User: The target is actinodefensin-associated protein B from Streptosporangiaceae, possibly one domain of it: MSARVAPHIILTPLPLGGAIMMDKLTLGTAELGEAEMTLLRSILEGAERPQGELVEQMRHIGWLIVEGND

The starting antibody Fv, numbered sequentially along each chain, is: VH: QVQLQQSGPGLVKPSQTLSLTCGISGDSGSLRGYIWNWLRQSPSRGLEWLGRTAYFTTPSNDYAVSMKSRITINPDTSRNQFSLQLNSVTPEDTAVYYCARDLKIGGIIFFGTFAVWGRGTLVTVSS VL: QSVLTQPPSASGTPGQRVTISCSGSSSNIERGVVNWYQQVPGKPPKLLIYYNDKRPSGVSDRFSGSKSGTSASLAISGLQSEDEADYYCEAVHASLNGGVFGGGTKLTVL

The predicted pose of the binder on its target:
């Protein structure tokens, strides 16, 4: 199983930690806290399976692309 | 369940200022962390987005190009409400006005996707 | 003049499947995402479909959306009398500011 963020999604670090994730086509946005960033990084590195409400919604709308099995 | 409570006068004379208020209540009834919109609807123009206010770290407002010279949207966190002021109205501004909040699921805000609506306020502009 | 074109009316009988079309362009539907709203007379619009084909919580799976090229479609299966309403499409893209709407389709359940 491999995972990647879709090419049209921008991840911008915040000064106090965390990040803003933005769809540059629609301006849809999400604010990620430190815990969510840690989880997302682990998923992208293959160390964790996709999980949690934010990540599942990202998969649902195609912001996170998971290849292999779900 | 968030609820939007609209208030304001239903009759406004030409050249005056239309003023409406949208109060926010219920679970998740906080102005902060969401995007708040004004829209209107008339038989001749259908549904029209007028503008938004987004209150995250600082307030950020955007207005429809056609309205930009006449419109102001003001968030008020102390009263948990936001307002619409439309200056120099004409009979063409007669419509049902709605406040609305953008959809938010799993921490994702869906820009321009209006999930929660007020009941609407008919505003007639007439002498 | 709405930016997106919808048929002004549609009809069906209970139990049937009805589709409502929404025609746009490369600058809105094709590049963006499509939302659909249901409006019962005297009430505000209610979000039915977001992000082309997703349903918010509480919306029946009888409603489905699709998008192809510059056009979008709302399908209603198992038509019921309470589906009689106006239906609006909306397209959202970064270049469209607050989005653009269709003119609406009045659905009559015969």
């Amino acid at each position: 199983m491999s995972a990647r963020v879709a090419p049209h999604i921008i991840l911008t670090p915040l000064p106090l930690g965390g990040a803003i994730m933005m769809d540059k086509l629609t301006l849809g946005t999400a604010e990620l806290g430190e815990a969510e960033m840690t989880l997302l990084r682990s998923i992208l590195e293959g160390a964790e399976r996709p999980q949690g409400e934010l990540v599942e919604q990202m998969r649902h709308i195609g912001w996170l692309i998971v290849e292999g099995n779900d | 369940q968030v609820q939007l409570q609209q208030s304001g006068p239903g009759l406004v004379k030409p050249s005056q200022t239309l003023s409406l208020t949208c109060g926010i209540s219920g679970d998740s009834g906080s102005l902060r962390g969401y995007i708040w919109n004004w829209l209107r609807q008339s038989p001749s123009r259908g549904l029209e987005w007028l503008g938004r206010t987004a209150y995250f770290t600082t307030p950020s407002n955007d207005y429809a190009v056609s309205m930009k010279s006449r419109i102001t949207i003001n968030p008020d966190t102390s009263r948990n409400q936001f307002s619409l002021q439309l200056n120099s109205v004409t009979p063409e501004d007669t419509a049902v006005y709605y406040c609305a909040r953008d959809l938010k699921i799993g921490g994702i805000i869906f820009f321009g996707t209006f999930a929660v609506w007020g009941r609407g306020t008919l505003v007639t502009v007439s002498s | 003049q709405s930016v997106l074109t919808q048929p002004p009316s549609a009809s069906g009988t209970p139990g049937q499947r009805v589709t409502i079309s929404c025609s746009g362009s490369s600058s809105n539907i094709e590049r963006g995402v499509v939302n659909w709203y249901q409006q019962v007379p005297g009430k505000p619009p209610k979000l039915l479909i977001y992000y082309n084909d997703k349903r918010p919580s509480g919306v029946s799976d009888r409603f489905s959306g699709s998008k192809s090229g510059t056009s979008a479609s709302l399908a209603i299966s198992g038509l019921q009398s309470e589906d009689e309403a106006d239906y609006y499409c909306e397209a959202v893209h970064a270049s469209l500011n607050g989005g653009v709407f269709g003119g609406g389709t009045k659905l009559t359940v015969l």

Advisor: The structures and binding effects here, however plausible, are predictions rather than measurements.

User: With binder residues prefixed H: (heavy) or L: (light) and target residues unprefixed, would H:I109G alter binding?

Advisor: No, predicted binding is essentially the same, so the starting design remains the incumbent. This CDR-H3 residue hydrogen-bonds backbone to backbone with T29 in a target strand, which glycine can do without a side chain.

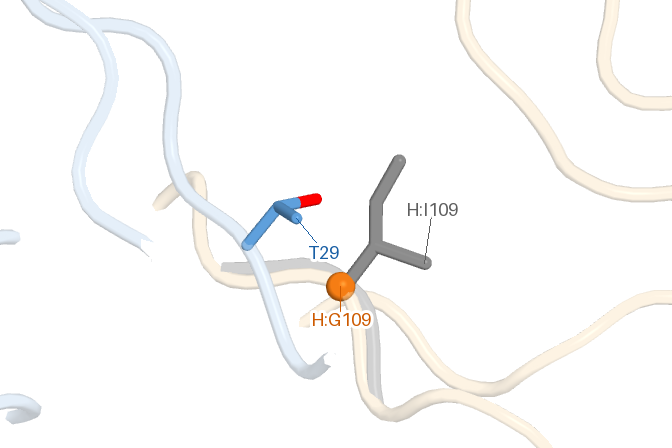
H:I109G beside T29, with the old side chain gray, the new residue orange and the target blue. In every panel, a dashed line is a polar contact in that particular model; the discussion ignores those that don't recur across predictions.

User: Would H:I105Y with H:G106R compromise the binder's hold?

Advisor: Yes, the predicted hold weakens. In the incumbent's CDR-H3, H:I105 rests against Q57 and H:G106 grazes E53 and L54. The larger side chains may not fit, but this design cannot be placed reliably on the target.

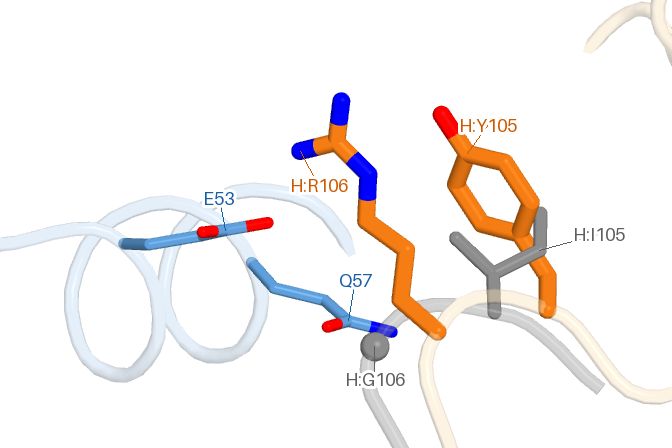
H:I105Y and H:G106R near E53 and Q57.

User: Does H:G107F with H:F111Y leave affinity intact?

Advisor: No, predicted affinity drops. Beforehand, in CDR-H3, H:G107 skims T29, A30 and E31, while H:F111 lies against L27. No dependable binding arrangement emerges afterward, so neither the added ring nor the added hydroxyl can be singled out.

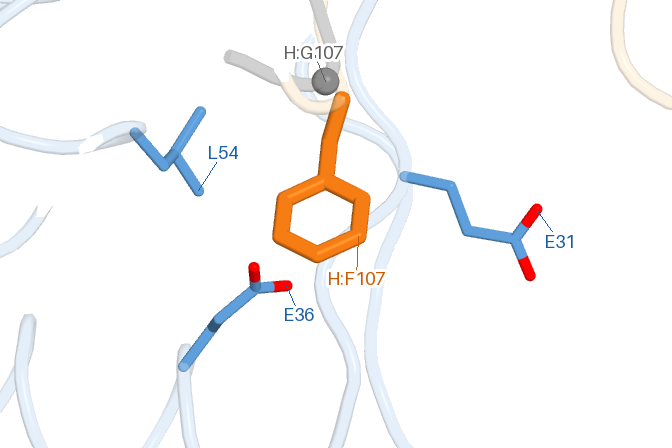
H:G107F laid onto the earlier design's pose, with E31, E36 and L54.

User: Does L:Y51V reduce how well the binder holds on?

Advisor: No, the predicted hold is about the same, and the incumbent stays. The CDR-L2 tyrosine hydrogen-bonds to D23 and W63 and touches I61, whereas valine meets T26. The binder also sits differently, which may offset the lost bonds.

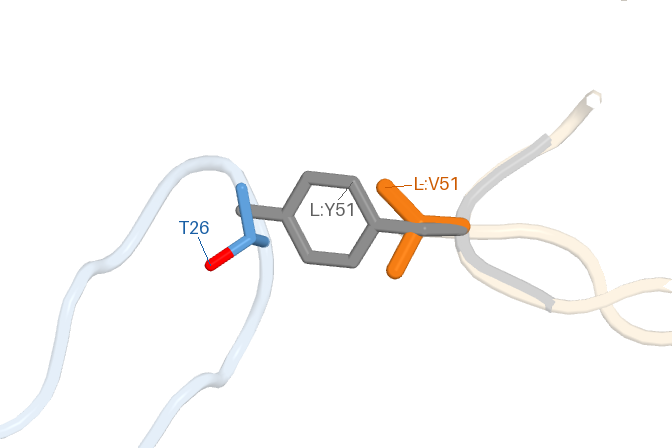
L:Y51V beside T26, with the old binder laid onto the new pose.

User: Does H:I105L with H:F111W improve complementarity?

Advisor: No, modelled binding is about unchanged, and neither is kept. Tryptophan extends the L27 contact to G28 and T29, hydrogen-bonding to T29 and the L27 backbone, while leucine nearly loses Q57. These effects may cancel.

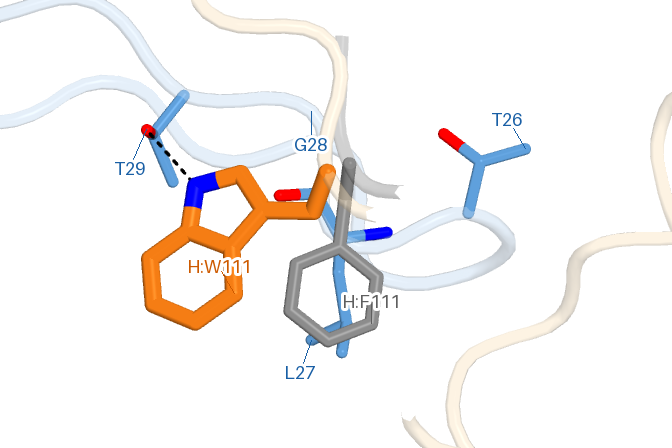
H:F111W beside T26, L27, G28 and T29.

User: Gain, loss or no difference from H:F111E with L:R31Y?

Advisor: Essentially no predicted difference, so the incumbent stands. Glutamate still leans on L27, suggesting that contact needs no aromatic ring. In CDR-L1, tyrosine only brushes L25, as arginine does. Elsewhere, L:K54 loses contact with I61.

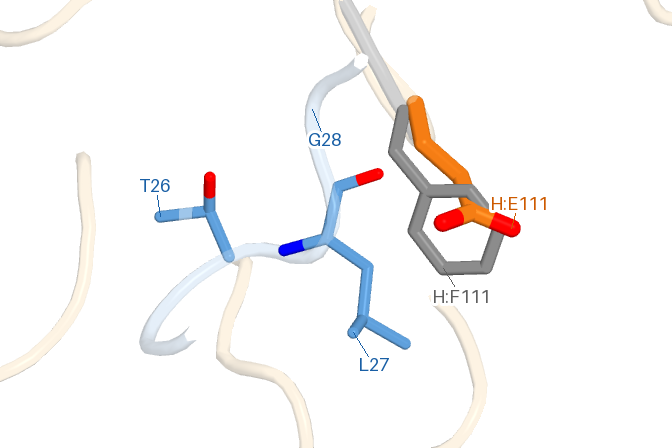
H:F111E beside T26, L27 and G28.

User: Would L:K54T bind any differently from the incumbent?

Advisor: Yes, it is predicted to bind far more weakly. This CDR-L2 lysine lies against H60 and I61 in a target helix. Short, branched threonine plausibly cannot reach them, though this design's placement is too uncertain to tell.

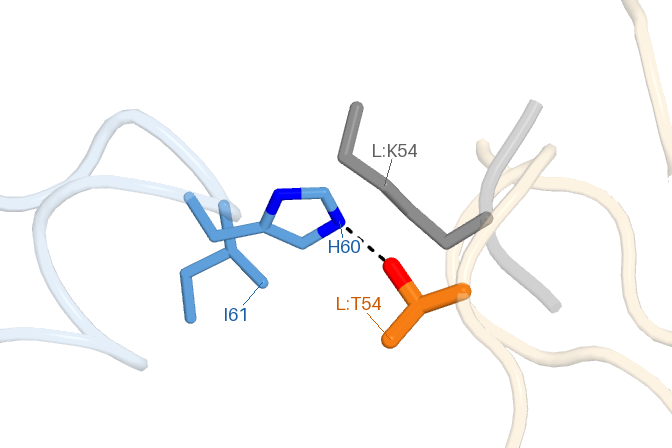
L:K54T beside H60 and I61.

User: Would H:F111P compromise the hold?

Advisor: Unlikely; the predicted hold tightens, and this design becomes the incumbent. Phenylalanine contacts L27, while proline fits against both L27 and G28. Tryptophan also reaches G28, in a design with no gain, so proline's advantage may come from its ring restraining the loop's backbone.

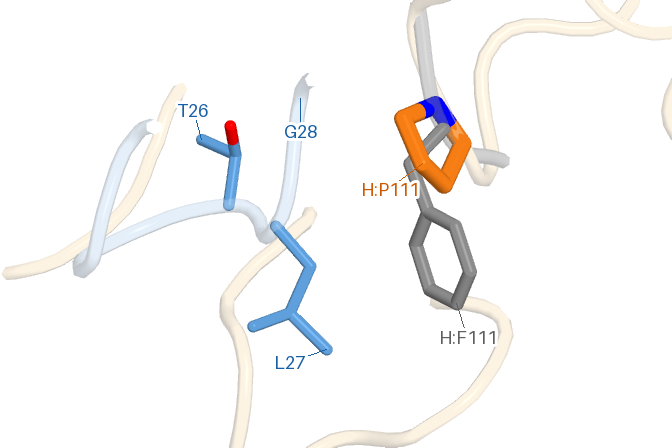
H:F111P beside T26, L27 and G28.

User: Does L:Y51W leave affinity intact?

Advisor: No, computed affinity drops. Tryptophan presses against T26, I61 and W63 but lacks tyrosine's hydrogen bonds to D23 and W63. Valine loses those without penalty, so accommodating the bulkier ring may be part of the cost.

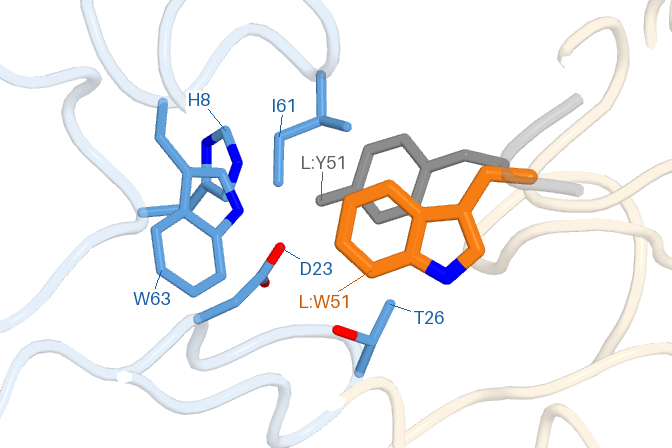
L:Y51W among H8, D23, T26, I61 and W63.

User: Does L:K54R with L:A94P reduce the hold?

Advisor: Yes, the predicted hold is greatly reduced. In the incumbent, L:K54 touches H60 and hydrogen-bonds to its backbone, while L:A94 in CDR-L3 touches L27 and pairs backbones with L25. Proline lacks an amide hydrogen and could disrupt that pairing, but no reliable pose emerges, and arginine may contribute.

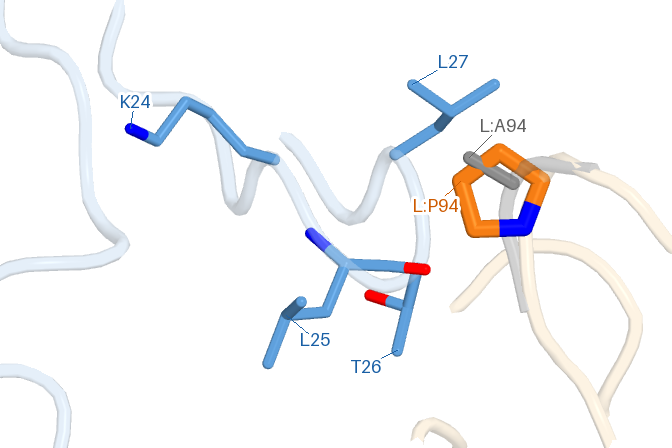
L:A94P laid onto the earlier design's pose, with K24, L25, T26 and L27.

User: Does H:I109L with L:R31D improve complementarity?

Advisor: Predicted binding improves, and both changes join the incumbent. The contacts do not explain why: leucine keeps the backbone bond to T29, and aspartate, like arginine, hardly reaches L25.

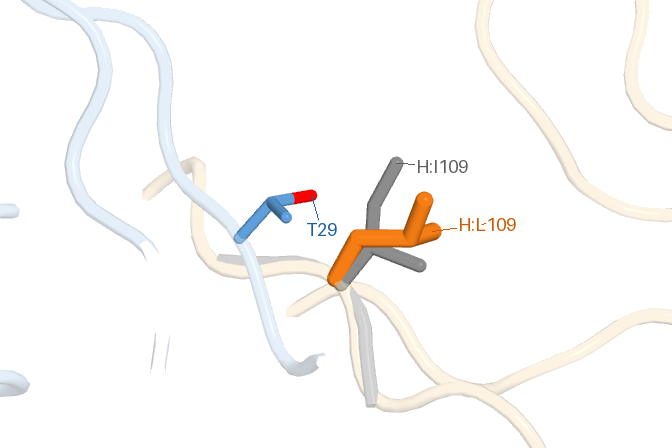
H:I109L beside T29.

User: Gain, loss or no difference from H:G107L with H:L109D?

Advisor: No real predicted difference, so neither is kept. Leucine reaches E36, beyond glycine's range, and aspartate preserves the T29 backbone bond. L:Y51 gains a hydrogen bond to T26, but H:I108 loses L54 and M58, and framework residue L:Y50 loses its bond to Q57, perhaps evening things out.

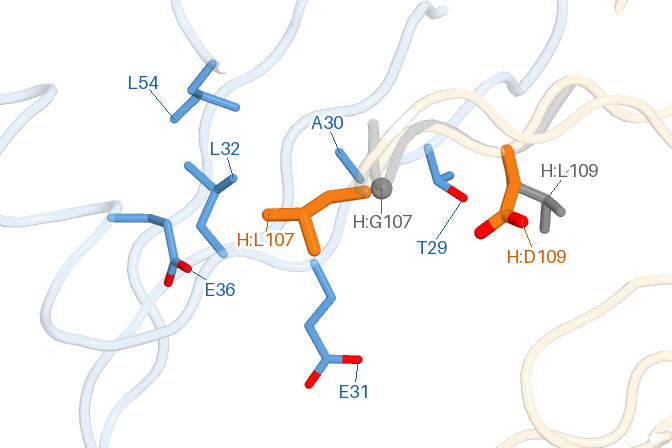
H:G107L and H:L109D with T29, A30, E31, L32, E36 and L54.

User: Would H:I105M with H:P111A bind any differently?

Advisor: Yes, more weakly, by prediction. Methionine barely retains isoleucine's contact with Q57, and alanine only skims L27 and G28, where proline sits snugly. L:Y50 also loses its Q57 bond. Looser packing at either site could be responsible.

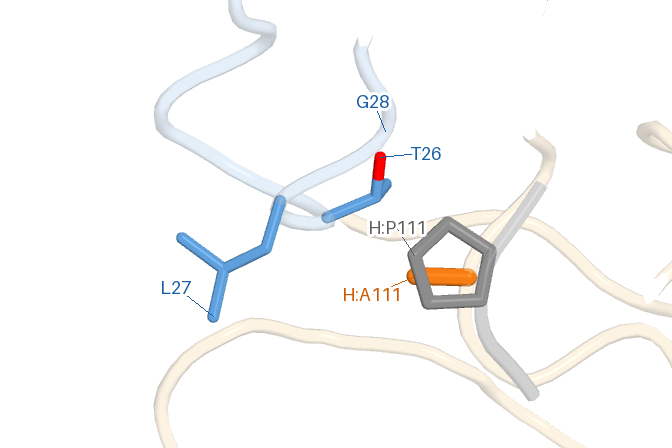
H:P111A beside T26, L27 and G28.

User: Would H:L109I with H:F110L compromise the hold?

Advisor: Yes, the expected hold weakens. The T29 backbone bond persists, but the smaller H:L110 in CDR-H3 nearly loses phenylalanine's contact with I61, and H:I108 loses L54. Hydrogen bonds also shift: L:Y50 trades Q57 for H60, and L:Y51 trades D23 for T26.

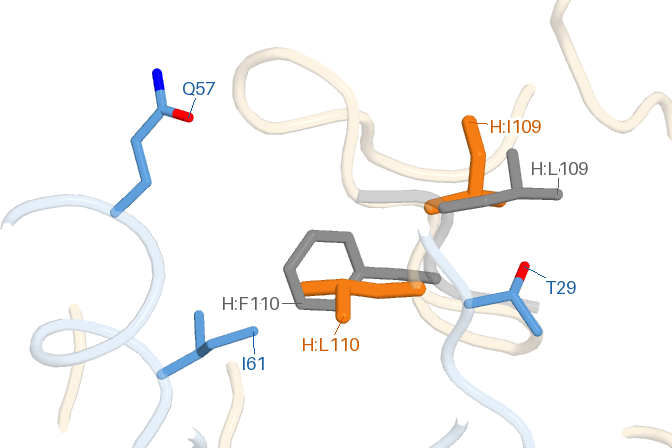
H:L109I and H:F110L with T29, Q57 and I61.

User: Does H:P111F with L:A94G leave affinity intact?

Advisor: No, predicted affinity falls sharply. Phenylalanine keeps L27 but gives up G28, undoing an earlier gain. Glycine keeps the L25 backbone bond but lacks alanine's methyl against L27, and its flexibility may add to the cost.

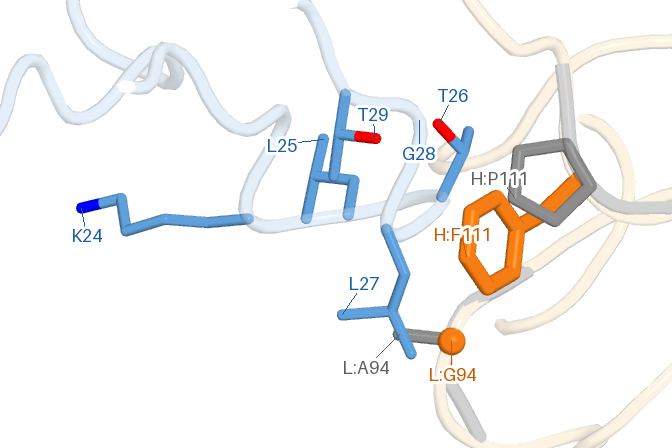
H:P111F and L:A94G along target residues K24 to T29.

User: Does H:G107L with H:F110L reduce the hold?

Advisor: No, the predicted hold becomes firmer, making this the incumbent. H:L107 replaces glycine's faint contacts with packing against L32 and E36, while H:L110 only grazes I61. Again H:I108 loses L54, and L:Y50 and L:Y51 switch their bonds to H60 and T26. The nonpolar contact with L32 may help, but neither change appears alone, and neither brings a gain in its earlier pairing.

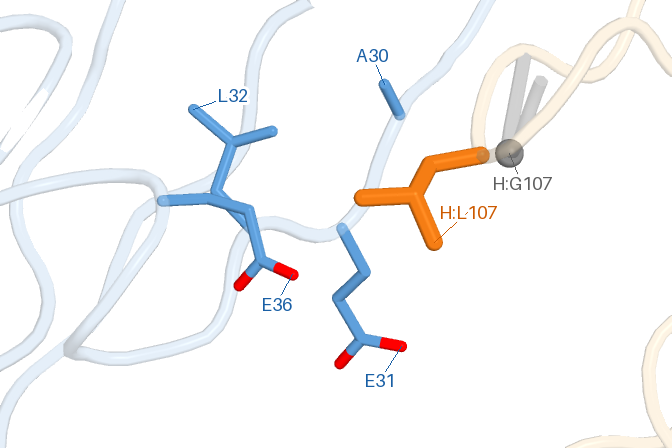
H:G107L beside A30, E31, L32 and E36.

User: Which design is best overall, and what does this target want?

Advisor: The best carries H:G107L, H:I109L, H:F110L, H:F111P and L:R31D. Its interface is confidently modelled, and it is predicted to bind far better than the start: VH: QVQLQQSGPGLVKPSQTLSLTCGISGDSGSLRGYIWNWLRQSPSRGLEWLGRTAYFTTPSNDYAVSMKSRITINPDTSRNQFSLQLNSVTPEDTAVYYCARDLKIGLILLPGTFAVWGRGTLVTVSS VL: QSVLTQPPSASGTPGQRVTISCSGSSSNIEDGVVNWYQQVPGKPPKLLIYYNDKRPSGVSDRFSGSKSGTSASLAISGLQSEDEADYYCEAVHASLNGGVFGGGTKLTVL

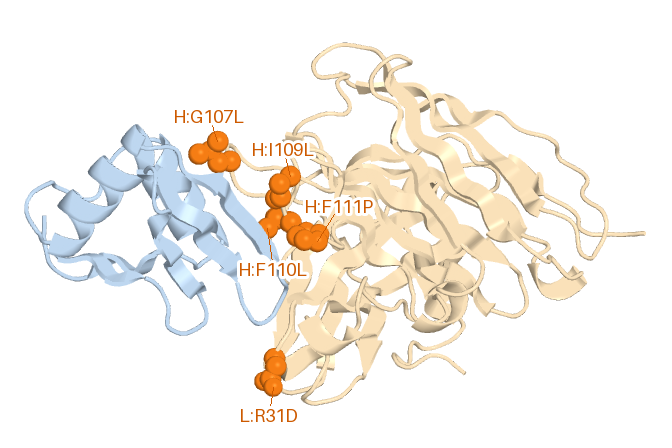
The final complex, with the target pale blue, the binder pale orange and side chains that differ from the start as orange spheres.

The predictions favor a largely nonpolar CDR-H3 spanning the target's strands and helices. H:I105 meets Q57, H:L107 meets L32 and E36, and H:I108, never varied, covers Q57, M58, I61 and W63. Compact, rigid H:P111 suits L27 and G28. H:L109 holds T29 through its backbone, a bond that survives varied side chains, and H:L110 is favored in company with H:L107.

On the light chain, they favor the long L:K54 against H60 and the small L:A94, whose backbone pairs with L25 while it touches L25 and L27. L:V33 rests on T26, and L:Y50 and L:Y51 hydrogen-bond to H60 and T26, respectively.

They argue most directly against threonine at L:54 and tryptophan at L:51. Paired changes also caution against proline or glycine at L:94, alanine at H:111, large residues at H:105 and H:106 together, and phenylalanine at H:107 with tyrosine at H:111.